Interviewer: What surface does this minibinder cover on its target, the bacterial peptide methionine sulfoxide reductase MsrA?

The target sequence is MMSEIFLGGGCFWCVEARFAMMPKVSCIPGYMGGHIENPTYEQVCSGLSGHYEVCRISGFRNLDEVLNNFWKIIDPFDPNGQFADQGSQYKTVIFYTNNHQKDLIIESISNIEKQFDKVVATIVLPAMTFYPAEEYHQQYYLKNPEHYRDYVHFSNRKYLLECIWNSK

The starting binder is NREKETLKEVIELAKKKKLSYKPIKMPNGRPLIVFFLKEDGSDEEAFREAEKIAKRGKLKYNVRRR

Predicted complex (target, then binder):
């Protein structure tokens, strides 16, 4: 059985770009958690669909490695979004596929909370139907590298991540 | 929509006041504007005018100093 987990941490272009650096994992941006079937990006962007922007991460052998990579690309303490991307679809979220994953996720959260003496805002939910995002959104960091770099740089995402993680 | 109309207004003000700026398209298509301020503070008043308009229209903005 191939392991899979679904991770949301703001714009899914950024989450995909991070997990593309991990060998032997598959990463697919998409939508999960809402009530609209086969949603469009525009419907999710309305903030009314209930869907989160997520990436399906699969093929990993070590969930702790996946979670450690995930924490390094988000602000775990923001309950309302991620950096310049604010809204319900951008909230930090982990969708687990079994109770063993849930237990490891809760332990990982506890470790971050102890490390920073702050409450982790990441939402933990059981996995629901996953809807892959439109082809335009797949591998955006490769297809539109100039726009992707401008967004990451000028939205302050890169700088603020360094502030969070390099101070510890 | 209001943010796009606000962006046009802010850009017009920035051009008139010679305030350095860069508009960015966010992943969801909403605008973000970046202001580049001088170290000597000579454009601070122009920035405060632009900032006031951006806040009123709920336009997202960031500031960089050069």
């Amino acid at each position: 059985m191939m392991s899979e987990i679904f991770l949301g941490g703001g714009c899914f272009w950024c989450v995909e770009a991070r997990f593309a650096m991990m060998p032997k994992v598959s990463c697919i941006p998409g939508y999960m958690g809402g009530h609209i079937e086969n949603p469009t990006y525009e419907q999710v962007c309305s903030g009314l669909s209930g869907h989160y922007e997520v990436c399906r991460i699969s093929g990993f052998r070590n969930l702790d490695e996946v979670l450690n990579n995930f924490w390094k690309i988000i602000d775990p303490f923001d309950p309302n979004g991620q950096f310049a991307d604010q809204g319900s679809q951008y909230k930090t979220v982990i969708f687990y596929t079994n109770n063993h994953q849930k237990d490891l996720i809760i332990e990982s959260i506890s470790n971050i909370e102890k490390q920073f003496d702050k409450v982790v805002a990441t939402i933990v939910l059981p996995a629901m139907t996953f809807y892959p995002a439109e082809e335009y959104h797949q591998q955006y960091y490769l297809k539109n590298p100039e726009h992707y770099r401008d967004y990451v740089h000028f939205s302050n995402r890169k700088y603020l991540l360094e502030c969070i993680w390099n101070s510890k | 929509n209001r943010e796009k109309e606000t962006l046009k207004e802010v850009i017009e003000l920035a051009k008139k006041k010679k305030l350095s700026y860069k508009p960015i398209k966010m992943p969801n298509g909403r605008p973000l504007i970046v202001f580049f301020l001088k170290e000597d503070g000579s454009d601070e008043e122009a920035f405060r005018e632009a900032e006031k308009i951006a806040k009123r229209g709920k336009l997202k903005y960031n500031v960089r100093r050069r």

Designer: The binder's three strands lie against a largely aromatic helical stretch of the target, from His147 to Ser155. A binder loop carrying Pro27 reaches the target's Cys11, Trp13 and Tyr41. The structures are computed, and every effect on binding comes from a model's assessment of the interface, with nothing measured.

Interviewer: What does K25E/M26L/R66Q do to the binder?

Designer: It is expected to enhance affinity and becomes the reference. On the first strand, Glu25 keeps the backbone hydrogen bond to the target's His147, and Leu26 rests against Ala84 and Tyr151 as methionine does. Position 66 has no lasting contact either way. The binder's Asn62 gains a hydrogen bond to Asn156, but no single mutation can take the credit.

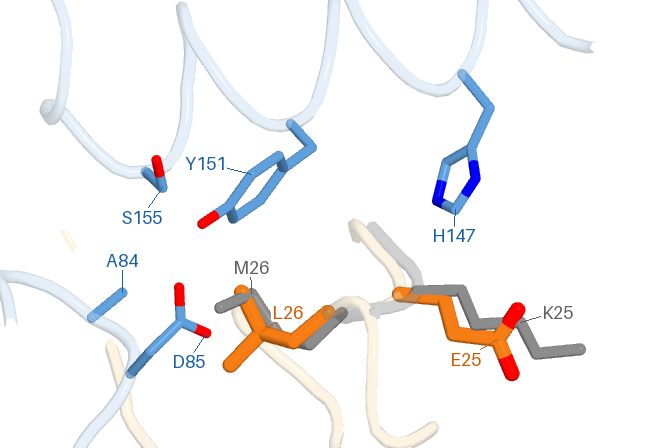
M26L and K25E near Ala84, His147 and Tyr151, with old side chains gray, new ones orange and target residues blue. In every panel, a dashed line is a polar contact in that particular model; the discussion ignores those that don't recur across predictions.

Interviewer: And L32F, on the second strand?

Designer: That is a large predicted loss. Leu32 sits against the target's Ser155, and with phenylalanine the binder has no reliable placement. The ring may be too bulky there.

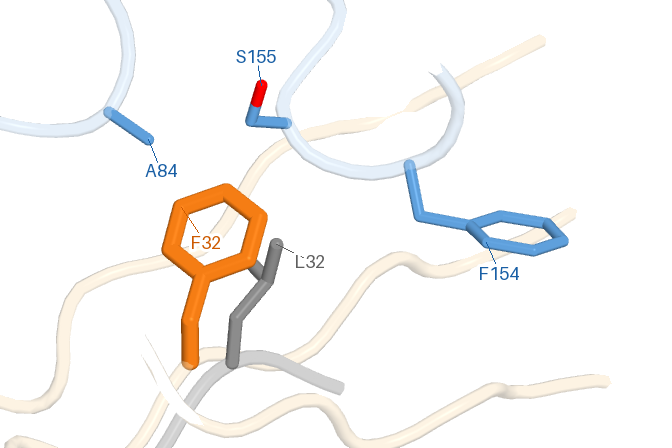
L32F with the target's Ala84, Phe154 and Ser155.

Interviewer: What about N28S in the loop?

Designer: It is favored by the calculation and carried forward. In the reference, Asn28 only grazes the target's Tyr41, Cys45 and Tyr90, and serine does the same, so the contacts leave the gain unexplained.

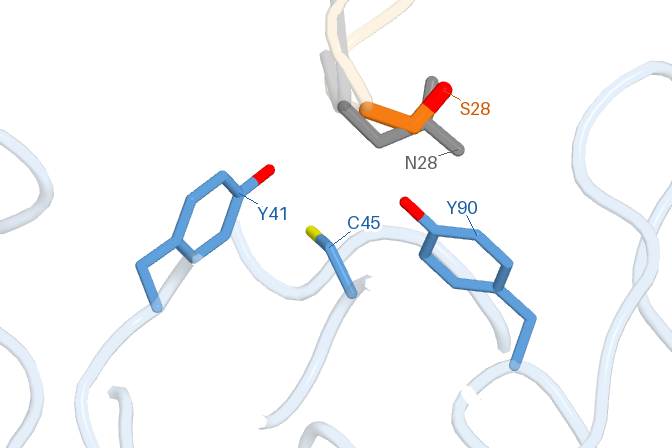
N28S with the target's Tyr41, Cys45 and Tyr90.

Interviewer: How does L26G/L32V/R64Q fare?

Designer: It is predicted to diminish binding sharply, leaving the binder's position uncertain. It trims the leucines that meet the target's Ala84, Tyr151 and Ser155, and replaces Arg64, which hydrogen bonds to His153 and Asn156 from the third strand. Any of these could be responsible.

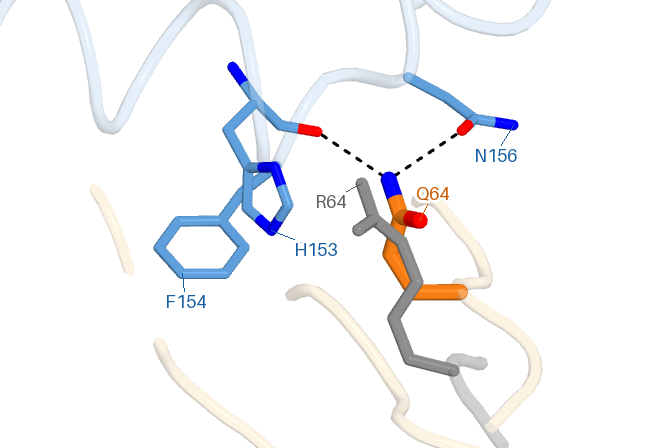
R64Q with the target's His153, Phe154 and Asn156.

Interviewer: What happens with K22E/R64K?

Designer: This mutant is strongly disfavored by the calculation, and no dependable complex emerges. In the reference, Lys22 on the first strand forms a salt bridge with the target's Asp150 and leans on Phe154. Glutamate reverses that charge, while lysine at 64 stays positive but lacks arginine's branched hydrogen-bonding tip. The two effects are entangled here.

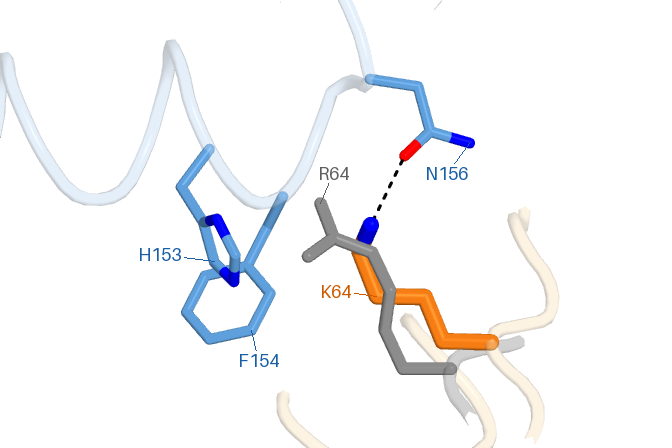
R64K with the target's His153, Phe154 and Asn156.

Interviewer: And F36I, on the second strand?

Designer: It is expected to reduce affinity. Phe36 lies against the target's Phe154, whereas isoleucine makes no consistent contact, probably because it is too short to reach.

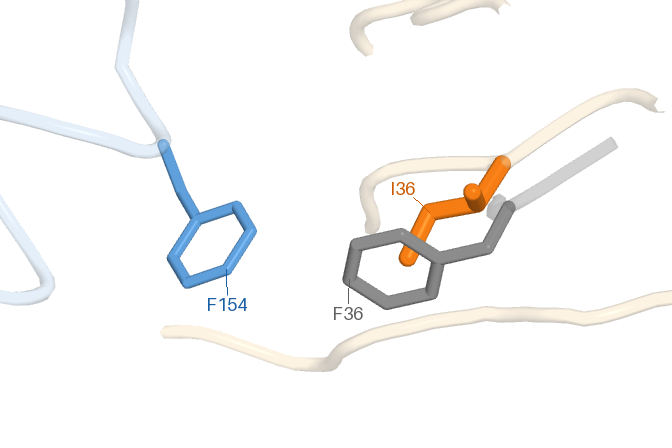
F36I with the target's Phe154.

Interviewer: What does L26F do?

Designer: It is computed to be very unfavorable. Leucine nestles against the target's Ala84 and Tyr151, but with phenylalanine the model cannot place the binder with confidence. Since methionine also fits, the site seems to suit an aliphatic chain better than a broad, rigid ring.

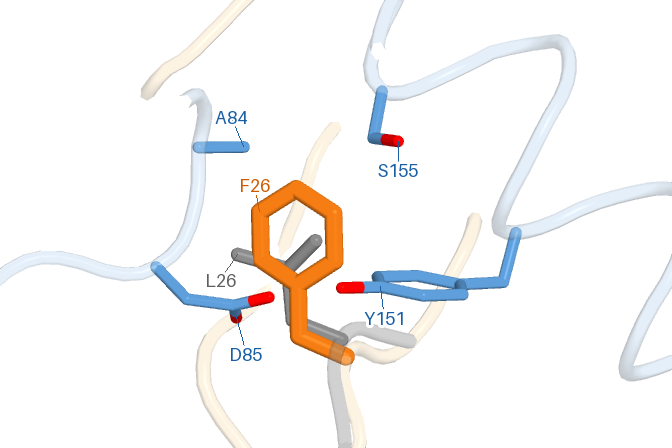
L26F with the target's Ala84, Asp85, Tyr151 and Ser155.

Interviewer: What about K22E alone?

Designer: It gives a large predicted loss, with no trustworthy binding arrangement. A negative charge replaces the partner of the target's Asp150, plausibly turning attraction into repulsion. This mutation could account for the K22E/R64K result by itself, so the effect of R64K remains unknown.

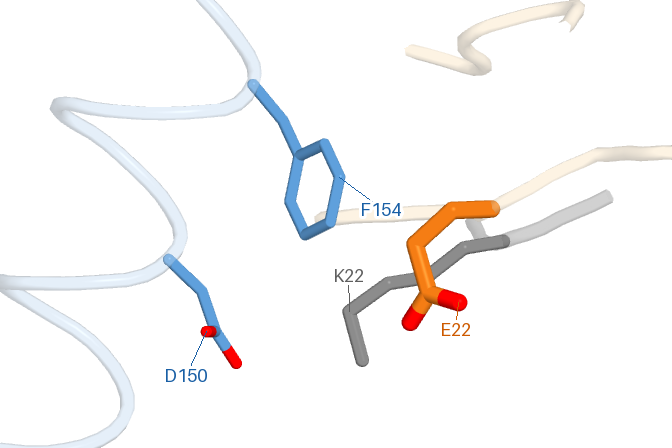
K22E with the target's Asp150 and Phe154.

Interviewer: And the pair L26F/R64L?

Designer: It is expected to reduce affinity greatly, and the placement is again uncertain. Leucine cannot supply Arg64's hydrogen bonds to the target's His153 and Asn156, but L26F alone already does comparable damage, so we learn little about position 64.

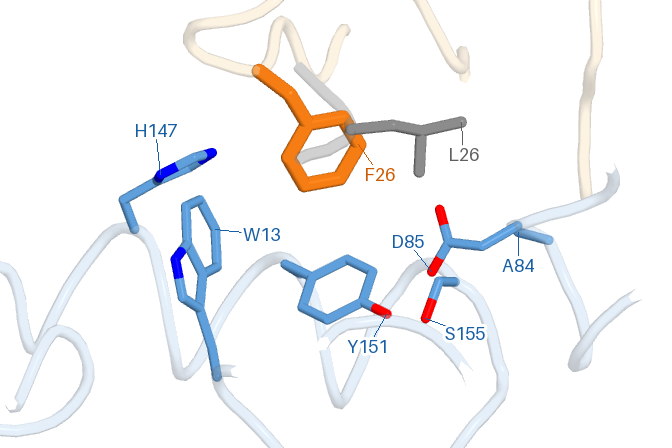
L26F laid onto the reference's pose, near the target's Trp13, Ala84 and Tyr151.

Interviewer: How does I24L, on the first strand, compare?

Designer: It is disfavored by the calculation. Ile24 touches the target's Phe154, while leucine meets Tyr151 instead. The two are the same size, so the branching pattern probably decides which ring they reach.

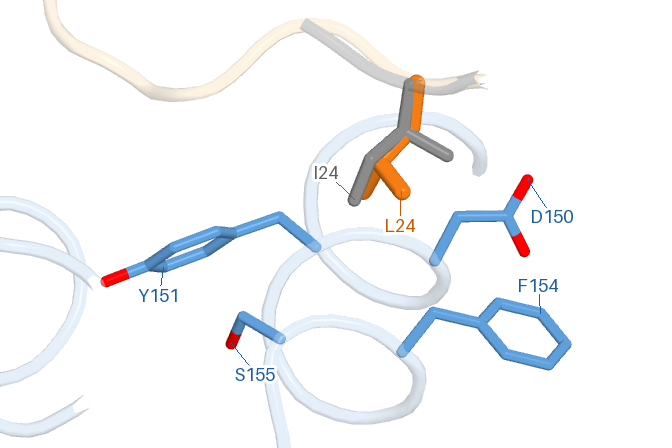
I24L with the target's Asp150, Tyr151, Phe154 and Ser155.

Interviewer: And I24Y at the same position?

Designer: That is predicted to diminish binding severely. Isoleucine's contact with the target's Phe154 gives way to an ill-defined complex. Together with the leucine result, this suggests a snug site that is sensitive to shape.

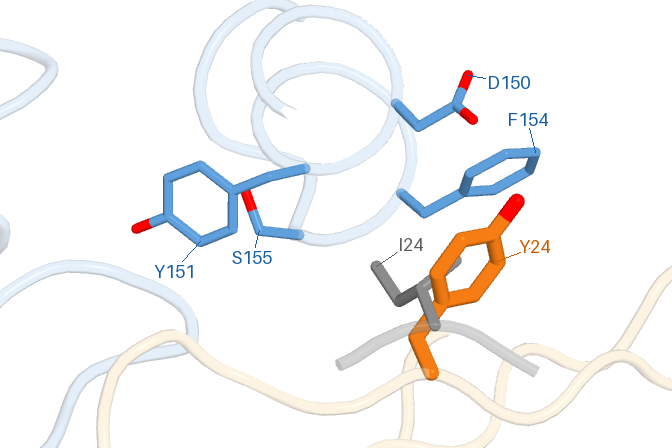
I24Y with the target's Asp150, Tyr151, Phe154 and Ser155.

Interviewer: What does N62R do on the third strand?

Designer: It is computed to be unfavorable. Arginine keeps asparagine's hydrogen bond to the backbone of the target's Phe154, but its neighbors shift. The binder's Lys22 loses Phe154, Leu26 loses Ala84, and Leu32 trades Ser155 for Phe154. Ile24 gains Asp150 and Arg64 gains Phe154, apparently without compensating.

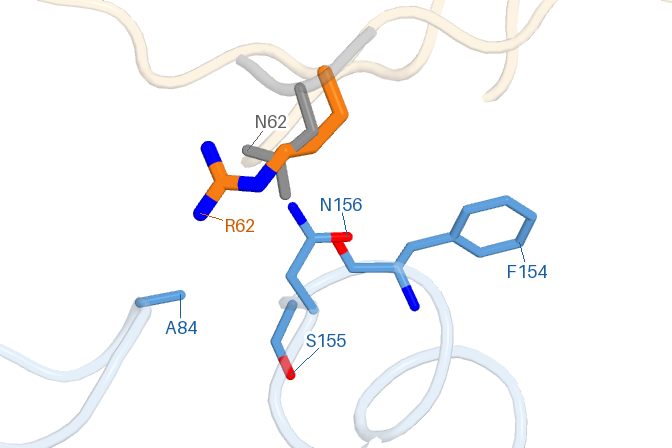
N62R with the target's Ala84, Phe154, Ser155 and Asn156.

Interviewer: What about R64A?

Designer: It is a predicted loss. Arginine lies along the target's His153 and hydrogen bonds to its backbone and side chain, as well as to Asn156. Alanine keeps none of this. The binder still docks, so Arg64 appears helpful without being indispensable.

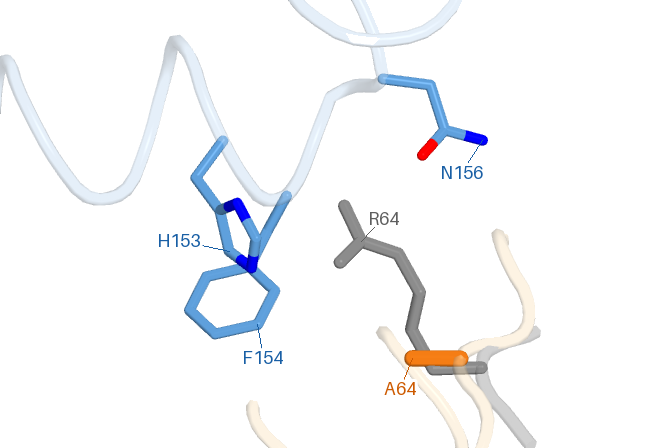
R64A with the target's His153, Phe154 and Asn156.

Interviewer: And V34A, on the second strand?

Designer: It is predicted to boost binding and becomes the reference. Valine presses on the target's Phe154, which alanine only brushes. Elsewhere, the binder's Ile24 gains Ser155, Lys60 hydrogen bonds to the Ala84 backbone, and Arg64 reaches Tyr159. Leu26 loses Ala84, Leu32 loses Ser155, and Arg64 gives up its bond to the His153 backbone. The smaller side chain may let the sheet settle differently around Phe154.

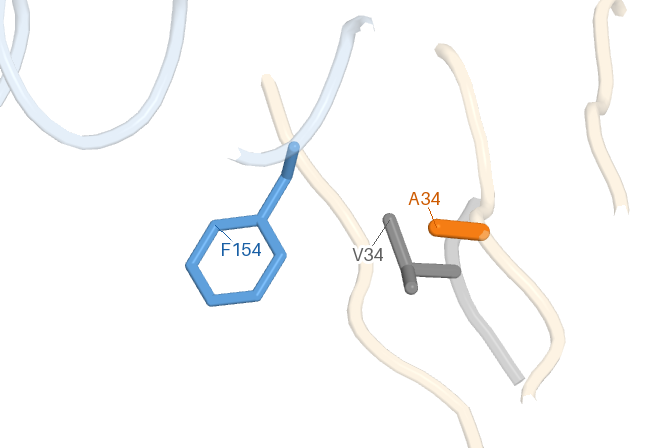
V34A with the target's Phe154.

Interviewer: How does K17L/F36M fare?

Designer: It brings a predicted gain, and both mutations are kept. Position 17, in the binder's first helix, has no stable target contact before or after. Met36 retains the contact with Phe154, and Arg64 recovers its bond to the His153 backbone. Methionine may offer the reach that isoleucine lacks, though neither mutation is tested alone.

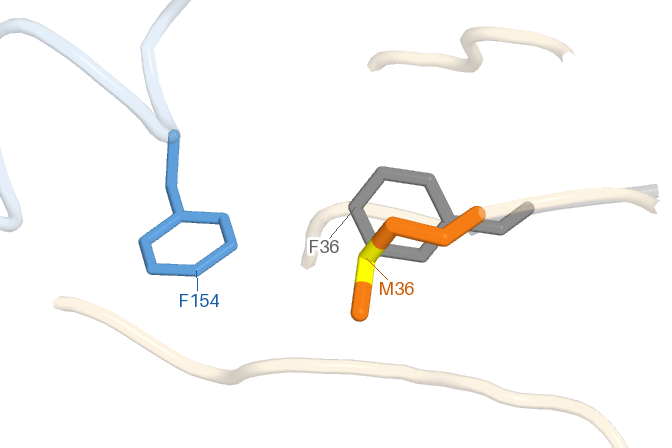
F36M with the target's Phe154.

Interviewer: What happens with K22G/S28W/K60Q?

Designer: It is computed to be highly unfavorable, with no convincing docked structure. Glycine removes the salt bridge to the target's Asp150, tryptophan adds bulk near Tyr41, Cys45 and Tyr90, and glutamine replaces the lysine bonded to the Ala84 backbone. Their shares cannot be separated.

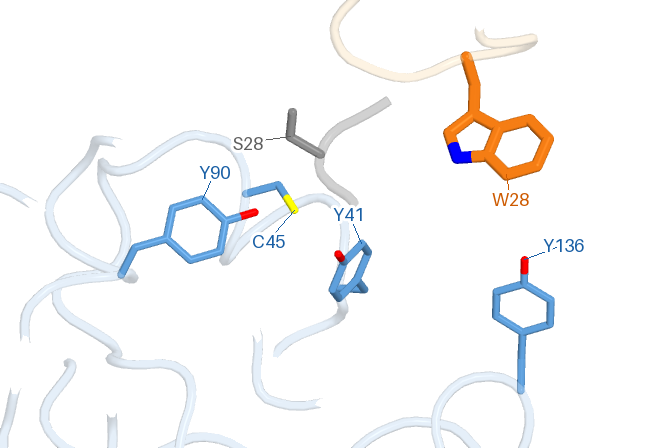
S28W laid onto the reference's pose, near the target's Tyr41, Cys45, Tyr90 and Tyr136.

Interviewer: And E25I/M36E?

Designer: That mutant is expected to reduce affinity. Ile25 keeps the backbone bond to the target's His147, while Glu36 only skims His153 and Phe154. Putting a charge in place of hydrophobic packing is the likelier cause, but E25I may contribute.

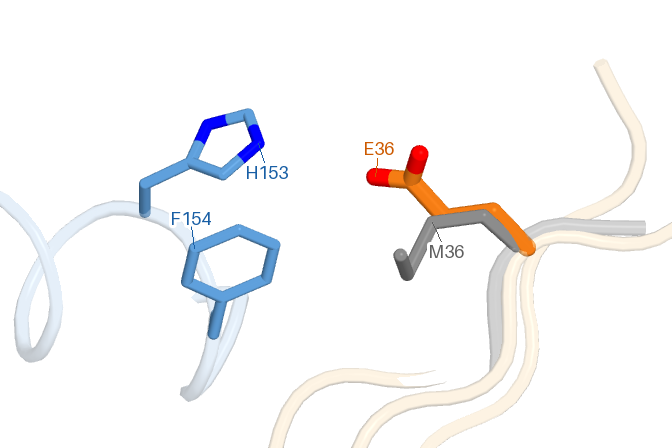
M36E with the target's His153 and Phe154.

Interviewer: What does K22W do?

Designer: It is heavily disfavored by the calculation. Tryptophan still contacts the target's Phe154 but cannot form the salt bridge with Asp150, and Arg64's hydrogen bond moves from the His153 backbone to its side chain. As with glutamate, losing the positive charge seems costly.

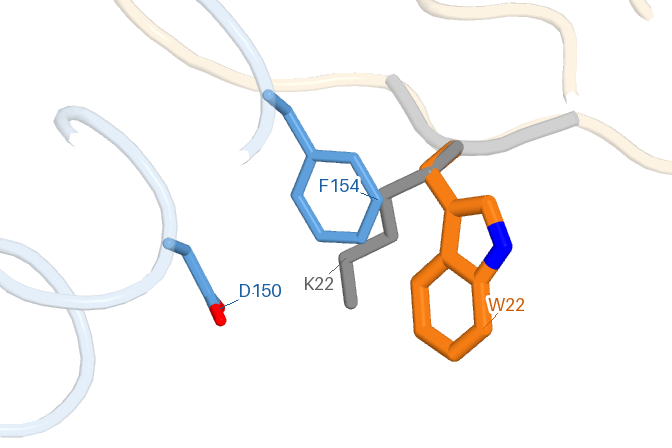
K22W with the target's Asp150 and Phe154.

Interviewer: And N62Q?

Designer: It is a large predicted loss. Asn62 hydrogen bonds to the backbone of the target's Phe154 and rests against Asn156. Glutamine, one carbon longer, bonds to the Ser155 backbone and to Asn156 instead, lying against both. Arginine keeps the Phe154 bond and loses less, which suggests that this particular bond matters.

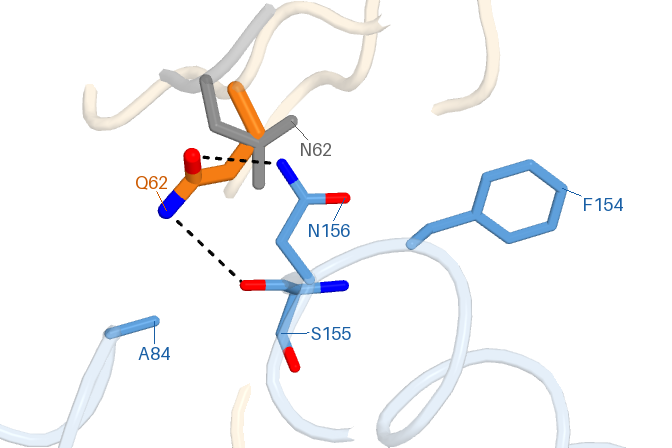
N62Q with the target's Ala84, Phe154, Ser155 and Asn156.

Interviewer: Which design comes out best overall?

Designer: The one carrying K17L/K25E/M26L/N28S/V34A/F36M/R66Q. It is predicted to bind far better than the start, with a confidently modelled interface.

Its sequence is NREKETLKEVIELAKKLKLSYKPIELPSGRPLIAFMLKEDGSDEEAFREAEKIAKRGKLKYNVRRQ

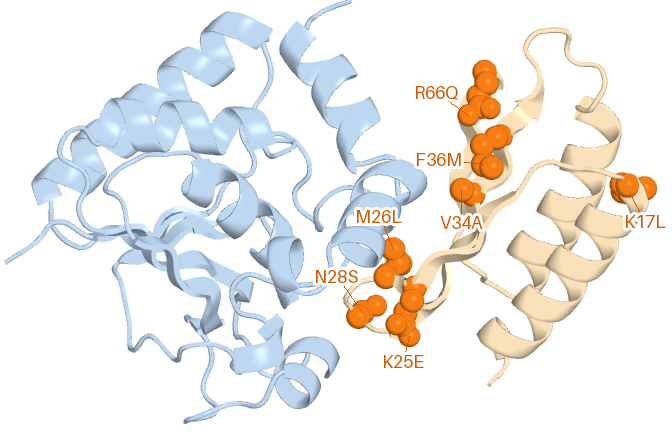
The final complex, with the target pale blue, the binder pale orange and side chains that differ from the start as orange spheres.

Interviewer: So what does this target want from a binder?

Designer: The predictions favor a closely fitted hydrophobic surface around the target's Phe154, made of isoleucine at binder position 24, a small alanine at 34 and a long nonpolar side chain at 36. Leu26 covers the target's Tyr151, and Pro27, never varied, meets Cys11, Trp13 and Tyr151.

Around that core, they favor lysine at 22 to pair with Asp150, asparagine at 62 to bond to the Phe154 backbone, and arginine at 64 for His153 and Asn156. Position 25 holds His147 through its backbone, and serine is preferred to asparagine at 28.

They disfavor aromatic rings at 24, 26 and 32, losing the positive charge at 22, lengthening the side chain at 62, and a short or probably an acidic residue at 36. Even near matches, such as leucine for Ile24 or glutamine for Asn62, are expected to weaken binding.